# Reading a nanobody interface with a MerR family regulator

The starting design is a 124-residue nanobody directed at a MerR family transcriptional regulator from Pseudomonadota.

Target sequence: MKIGELAERTGISVRMLRYYEAEGLLRPTRTGSGYRDFSEADAETAQRIRLLGSAGLNLRTIQQLLPCVQSDHPLFTPCDDLRRILTEQIELFDRRIEILNQSRSILAGFLSSAS

Starting nanobody: QVQLVESGGGLVQAGDSLRVSCAGSGFAFSVYSMGWFRQAPGKEREFVASISLDGRIKYADSVRGRFTISRDNAESMMYLQMNSLKPEDTAVYYCAAKFGFGTRLDKPKYLSYWGQGTQVTVSS

Folding the sequences together gives this model.
């Protein structure tokens, strides 16, 4: 598929998809006329990059993890870093949730007093 | 692998309410965007509602204000609450899913997985 269709399917801007390609995270083939040709696997990879980014991982960390999450042969890539990094990120989110719950409780207390 | 099964269809009177459900298995619901489509006899499959993995909701103009889409990622369920039903809502209702985000969930070609459908019939 061309980059415009990939952008439409993934919800990722063409600019960001070109950035992923420039960083070696997407590796489309070239047609005989020189156009980029992205596969369904490229669309899944782009979605995985976006999902990991939305979960708070920076692009350098995502680049380190991609062999673990995109390989047709997961046995060829070490995934110990994946488990460790995901666990650490989940723990950071759990702490943020606790803080947000405390803040929510304070506001709910004020609202209850104002009724 | 990925399976979607609709339930809750039936025969109702115009003005009634009905809730259809979509059960998913073989995948993590939280990383999929989902939607409802419907197909009346002799017509093309048409968009009803979508809910992306980040919670953005869209409705077809014909159902806005009457239908409510929701999802429960913990139970791997998606729902469509249909109120104020009309005879023109008669169709087979399908749930559909795709991995990741998407801005064109209203296009059947961008959905990768489909349920078998559940019949909803609204008599006048």
């Amino acid at each position: 598929m061309k980059i415009g269709e990939l952008a439409e399917r993934t919800g990722i801007s063409v600019r960001m998809l070109r950035y992923y390609e420039a960083e070696g995270l997407l590796r489309p083939t070239r047609t005989g006329s020189g156009y980029r040709d992205f596969s369904e696997a490229d669309a899944e990879t782009a979605q995985r990059i976006r999902l990991l980014g939305s979960a708070g991982l920076n692009l350098r960390t995502i680049q380190q993890l991609l062999p673990c999450v995109q390989s047709d042969h997961p046995l060829f890539t070490p995934c110990d870093d994946l488990r460790r990094i995901l666990t650490e990120q989940i723990e950071l989110f759990d702490r943020r949730i606790e803080i947000l719950n405390q803040s929510r409780s304070i506001l709910a207390g004020f609202l209850s007093s104002a009724s | 692998q990925v399976q979607l099964v609709e339930s809750g269809g039936g025969l109702v009177q115009a003005g009634d309410s009905l809730r259809v459900s979509c059960a998913g298995s073989g995948f993590a619901f939280s990383v999929y965007s989902m939607g409802w489509f419907r197909q009346a006899p002799g017509k093309e499959r048409e968009f009803v509602a979508s809910i992306s993995l980040d919670g953005r909701i869209k409705y077809a103009d014909s159902v806005r204000g009457r239908f409510t889409i929701s999802r429960d990622n913990a139970e791997s369920m998606m729902y469509l609450q249909m109120n104020s039903l009309k005879p023109e809502d008669t169709a087979v209702y399908y749930c559909a899913a795709k991995f990741g985000f998407g801005t064109r969930l209203d296009k059947p070609k961008y959905l990768s997985y489909w349920g078998q459908g559940t019949q909803v019939t609204v008599s006048s």

Numbering runs sequentially along each chain, without an antibody scheme. All structures and binding effects here are computed and would need confirming by experiment.

The nanobody's CDR3 loop spans two helical patches. On the first, F99 lies against target E44, Q47, R48 and L51, while F101 packs against target R50 and L51 and hydrogen-bonds to Q47 through its backbone. V31 (CDR1) and L53 (CDR2) also touch target L51.

The second patch is more polar. K98 and T103 hydrogen-bond to the backbones of target R9 and E8, respectively. R104 forms a salt bridge with that glutamate, and Y110 hydrogen-bonds to it while resting on E8 and R9.

Every replacement is in the nanobody. Each variant is made from the template, the best design so far, and its changes are kept only if it is predicted to do better.

## Variant 1

G102T with R104A is predicted to bind more weakly than the template. G102 only grazes target R9 and T10, whereas alanine at 104 cannot keep the salt bridge to target E8. This template may depend on that charge pair, but the variant has no reliable pose to show it.

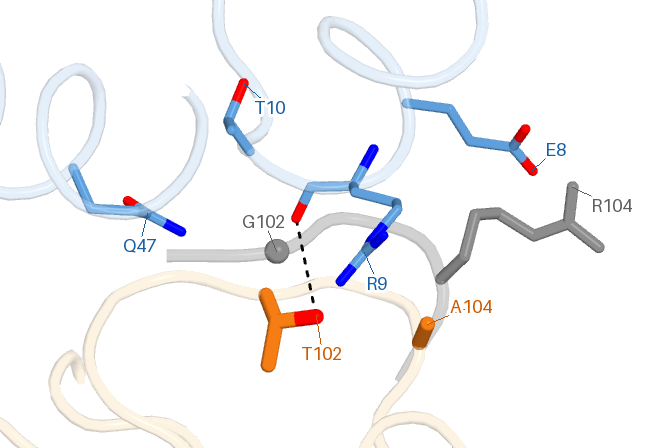
G102T and R104A near target E8, R9 and T10, with old side chains gray, new ones orange and target residues blue. Only one of the repeated predictions is pictured each time, with dashes for its possible hydrogen bonds; the text goes by what most predictions agree on, which may be fewer bonds.

## Variant 2

For F101Q with T103N, the computed verdict is a large loss. Glutamine removes the ring lying on target R50 and L51, and asparagine changes the geometry of the group bonding to the target's E8 backbone. Either could matter; the new contacts are uncertain.

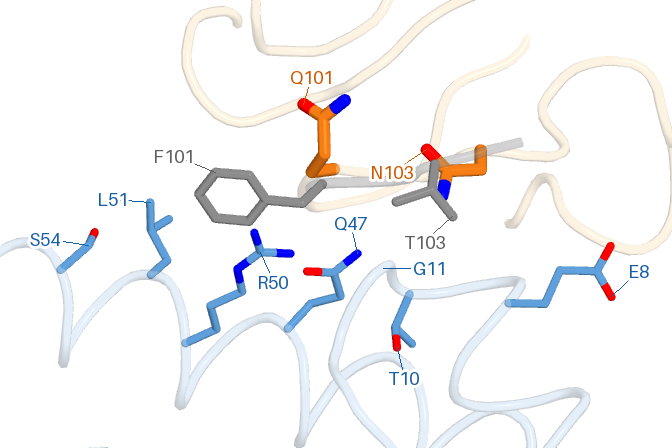
F101Q and T103N near target E8, Q47, R50 and L51.

## Variant 3

After L53K, F99W, G100A and T103F, predicted affinity is much lower, with no dependable pose. Lysine brings charge beside the target's hydrophobic L51, positions 99 and 100 grow beside target Q47, and phenylalanine removes T103's hydrogen-bonding hydroxyl. Their effects cannot be separated.

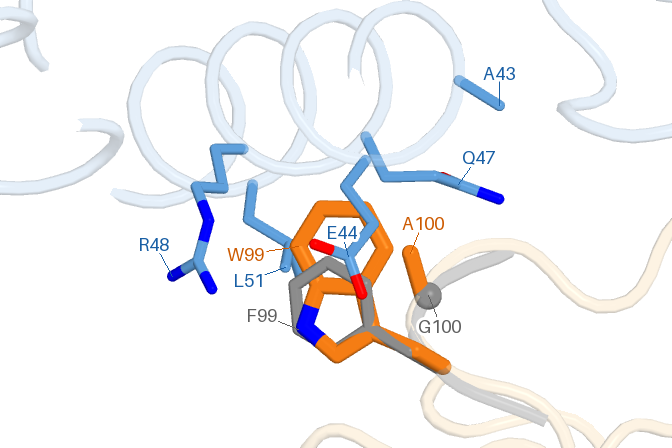
F99W and G100A laid onto the template's pose, near target E44, Q47, R48 and L51.

## Variant 4

F101W with L111Y is predicted to bind more strongly, and becomes the template. Tryptophan keeps the backbone bond to target Q47 and the packing on R50 and L51. Its broader ring may cover those long side chains better, although position 111, without steady target contact before or after, could contribute indirectly.

Other contacts shift too. F99 gains a backbone hydrogen bond to target Q47, and T103 a backbone-to-backbone bond with target E8. K107 takes over the E8 salt bridge from R104, and L53 loses its packing on target L51.

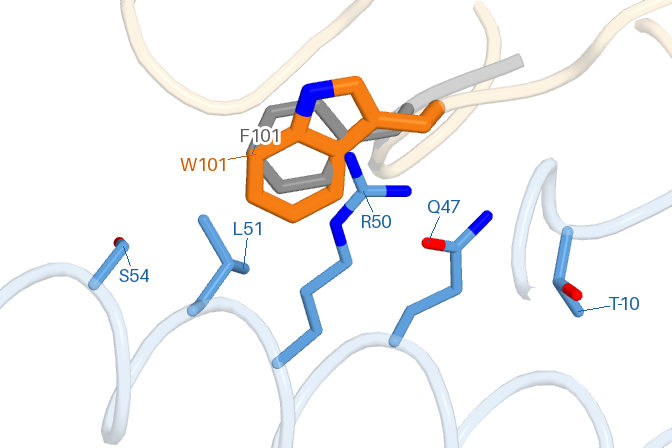
F101W near target Q47, R50, L51 and S54.

## Variant 5

G26N, Y32M, F99L and G102Y together yield a large predicted loss and no trustworthy placement. Leucine may cover target E44, Q47, R48 and L51 less fully than a ring does, and tyrosine may crowd the target's E8 to G11 stretch. The two CDR1 positions have little target contact to lose.

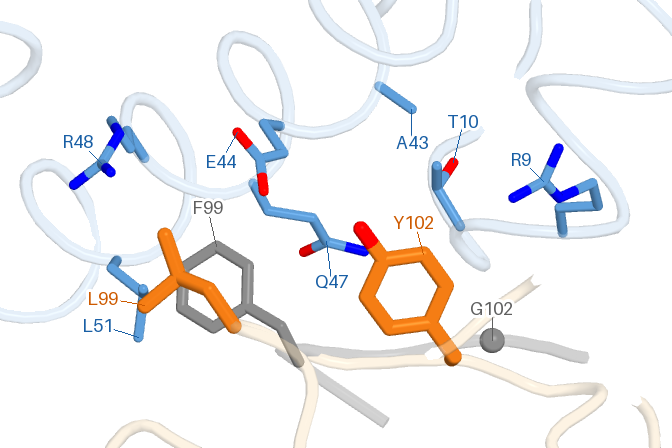
F99L and G102Y near target R9, T10, Q47 and R48.

## Variant 6

With G100P, G102S, Y110N and Y113K, expected affinity falls sharply. Asparagine lacks Y110's reach and ring surface against target E8 and R9, while proline constrains the CDR3 backbone. G102 and Y113 only brush the target. Without a settled pose, the cause stays open.

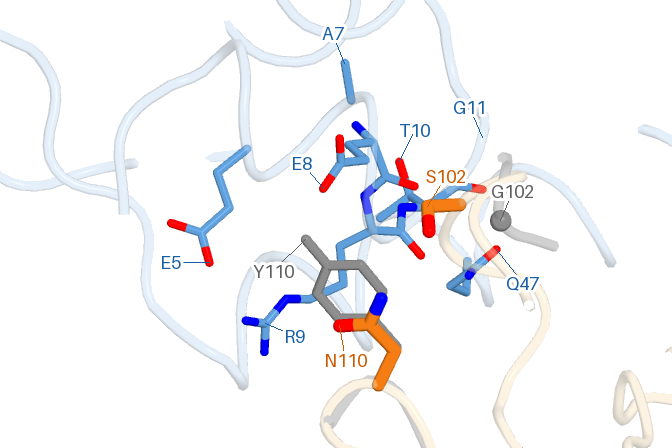
Y110N and G102S laid onto the template's pose, near target E8, R9 and T10.

## Variant 7

G100R, T103V, Y110F and Y113W give far weaker predicted binding than the template. Valine and phenylalanine roughly preserve shape but remove hydroxyls suited to bonding with target E8. That is a plausible cost, though the pose is unresolved and added bulk near target Q47 and P74 could also interfere.

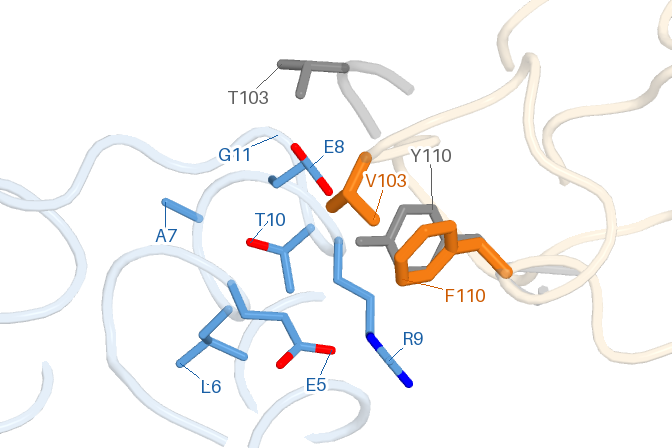
T103V and Y110F laid onto the template's pose, near target E8 and R9.

## Variant 8

The computed verdict on A28L, F99L, G100H and Y110F is a heavy loss, without a credible pose. F99's ring and Y110's hydroxyl disappear together, possibly loosening the hold on both patches. Larger side chains also replace residues that just skim target L75 and Q47.

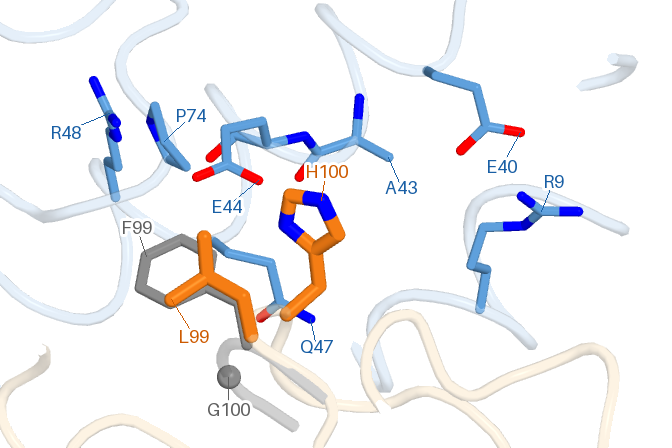
F99L and G100H laid onto the template's pose, near target E44, Q47 and R48.

## Variant 9

After V31A, W101F and D106Y, predicted affinity is far lower. The first two shrink side chains resting on target L51, while D106 has no steady target contact. Thinner cover of that leucine may be responsible, but the pose is uncertain, and the starting design accommodates phenylalanine at 101.

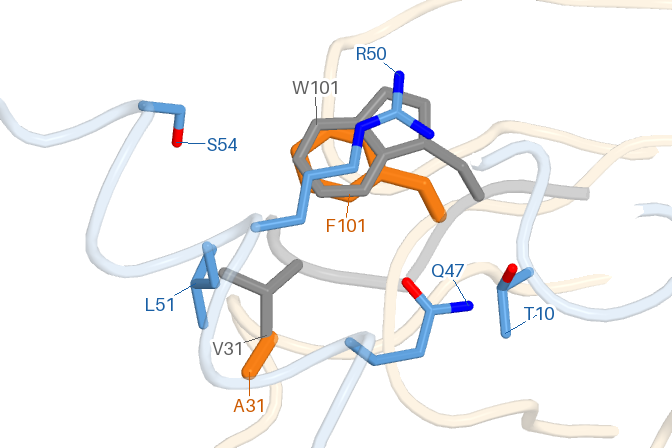
W101F and V31A near target R50, L51 and S54.

## Variant 10

L53F with G100R is predicted to be much weaker than the template and has no clear placement. The original residues only graze target L51 and Q47. Arginine might crowd the turn between F99 and W101 or be repelled by target R48 and R50, but the phenylalanine's effect is not excluded.

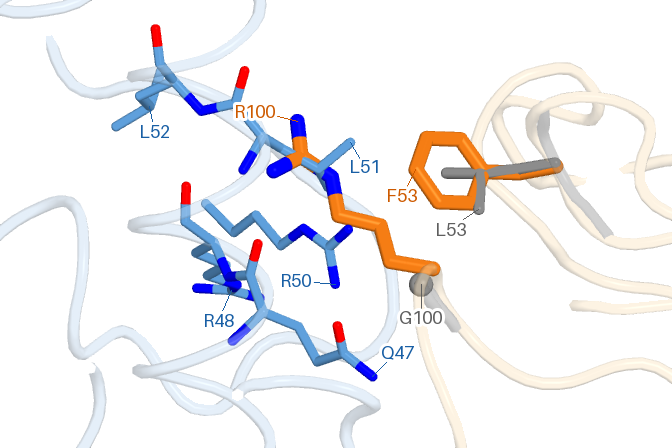
G100R and L53F laid onto the template's pose, near target Q47, R48, R50 and L51.

## Variant 11

G26V, K98A, F99Y and W101N amount to a large computed loss, leaving the new contacts unknown. Alanine cannot make K98's bond to the target's R9 backbone, and asparagine gives up the broad ring on target R50 and L51. These seem likelier causes than the added hydroxyl at 99 or the change at peripheral G26.

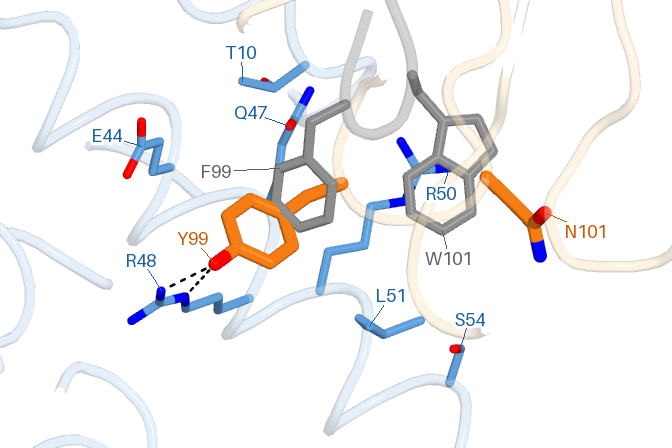
F99Y and W101N near target Q47, R48, R50 and L51.

## Variant 12

After A28P, V31L, R56I and G102T, predicted affinity is higher, and this becomes the template. Where glycine hardly touched, T102 hydrogen-bonds to the target's E8 backbone and packs against R9. P28 now rests on target F76, L31 merely brushes target L51, and position 56 still has no steady contact.

Threonine's hydroxyl and methyl plausibly suit this small polar site, though the gain belongs to the whole set. G102T also appears in variant 1, so its value may depend on the surrounding residues.

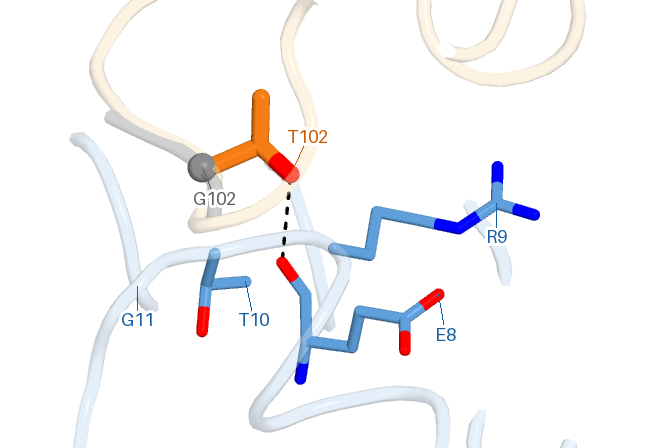
G102T near target E8, R9, T10 and G11.

## Variant 13

G26D, Y32W, F99K and T102E make predicted binding far weaker, with no reliable pose. Lysine trades a well-packed ring for positive charge near target R48, and glutamate brings negative charge near target E8. Both could be repelled. G26 and Y32 only skim target F76.

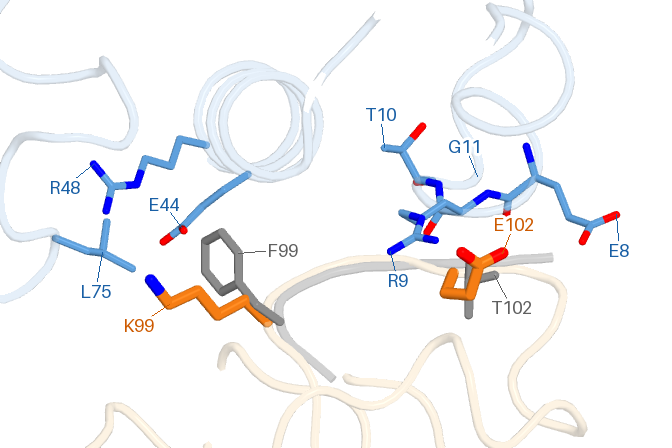
F99K and T102E laid onto the template's pose, near target E8, R9, E44 and R48.

## Variant 14

For G26N, L53Q and T102I, the computed verdict is a steep loss. G26 and L53 make only glancing contacts, whereas T102 bonds to the target's E8 backbone. Isoleucine adds bulk without a hydroxyl, a possible explanation that the uncertain pose cannot confirm.

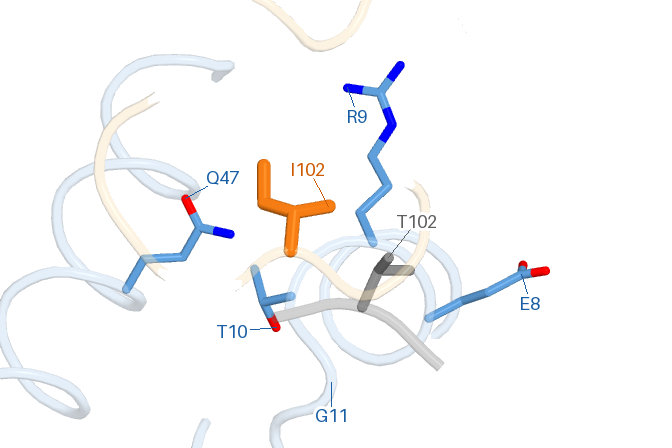
T102I near target E8, R9 and T10.

## Variant 15

With L53S, T102I, K107H and Y110H, expected affinity is much lower and the placement unresolved. Apart from L53, each replaced residue engages target E8. Isoleucine again removes the hydroxyl, and histidine, short and mostly neutral, probably substitutes poorly for K107's charge or Y110's reach.

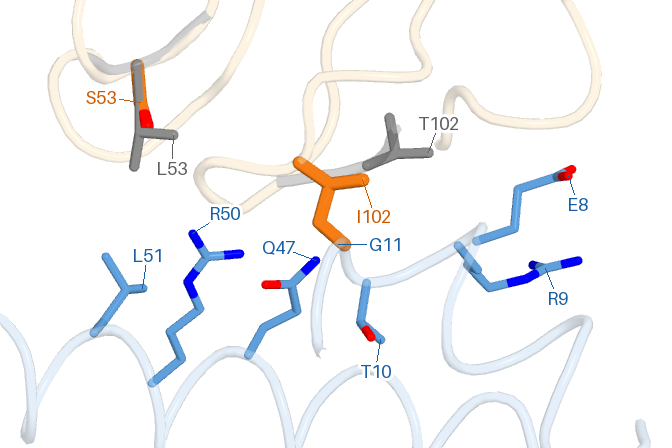
T102I and L53S laid onto the template's pose, near target E8, R9 and L51.

## Variant 16

G26D, F27M, P28G and R104H are predicted to bind far more weakly than the template. F27 and P28 both lie against target F76, so losing their rings may reduce packing and loosen CDR1. R104 here only packs against target E8. No dependable pose distinguishes these effects.

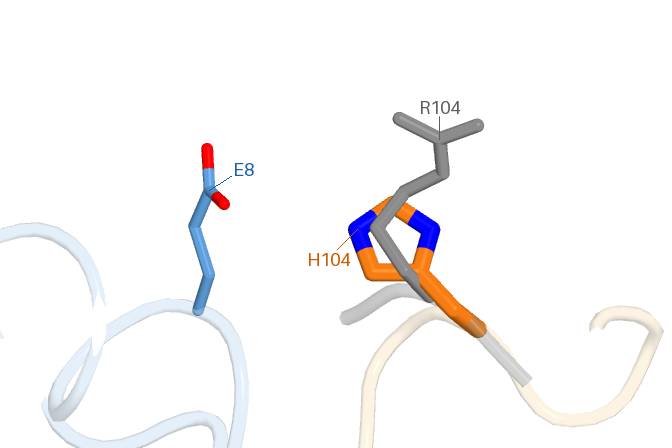
R104H beside target E8.

## Variant 17

S30V, R104A and D106Y earn a predicted gain and are carried forward. Positions 30 and 106 have no steady target contact before or after, and alanine packs against target E8 as arginine did. The contacts therefore do not explain the improvement. Unlike in variant 1, K107 already supplies the salt bridge, which may make R104 dispensable.

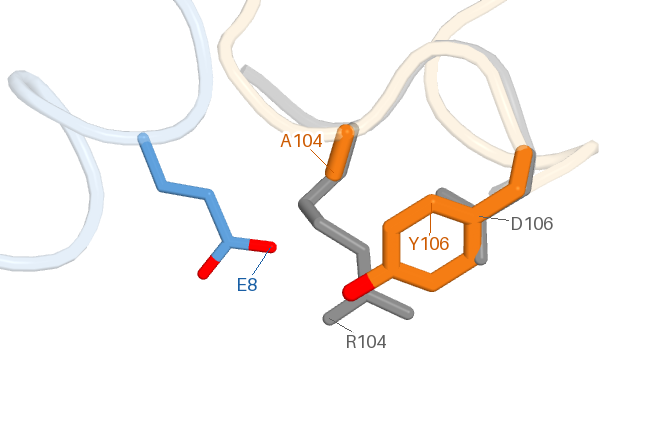
R104A and D106Y with target E8.

## What the target asks of a binder

Variant 17 is the best design overall, with a confidently modelled interface and far better predicted binding than the start. It carries A28P, S30V, V31L, R56I, F101W, G102T, R104A, D106Y and L111Y.

Final nanobody: QVQLVESGGGLVQAGDSLRVSCAGSGFPFVLYSMGWFRQAPGKEREFVASISLDGIIKYADSVRGRFTISRDNAESMMYLQMNSLKPEDTAVYYCAAKFGWTTALYKPKYYSYWGQGTQVTVSS

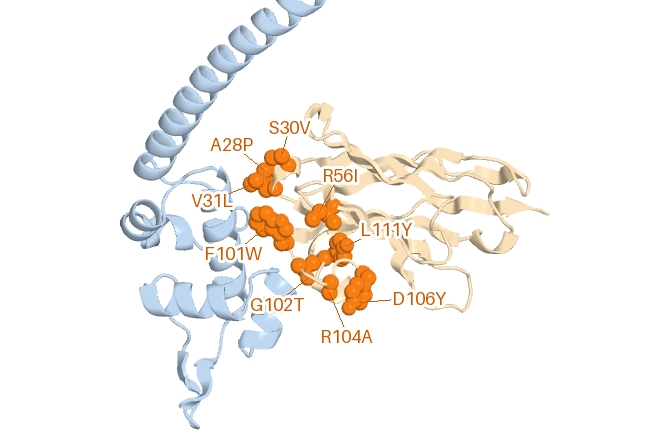
The final complex, with the target pale blue, the nanobody pale orange and side chains that differ from the start as orange spheres.

The predictions favor aromatic cover of the target's E44 to L51 helix: phenylalanine at nanobody position 99 and tryptophan at 101, both with backbone bonds to target Q47. At the edge, nanobody F27 rests on target L75.

Around target E8 and R9, they favor well-placed polar groups: lysine at 98 for the R9 backbone, threonines at 102 and 103 for the E8 backbone, and lysine at 107 and tyrosine at 110 for the glutamate itself. With K107's salt bridge present, alanine suffices at 104.

Because replacements always come in groups, the cautions are inferences. The predictions argue against replacing G26 or G100, losing the rings at 99 and 101, putting bulk or negative charge at 102, and removing the hydroxyls that face target E8.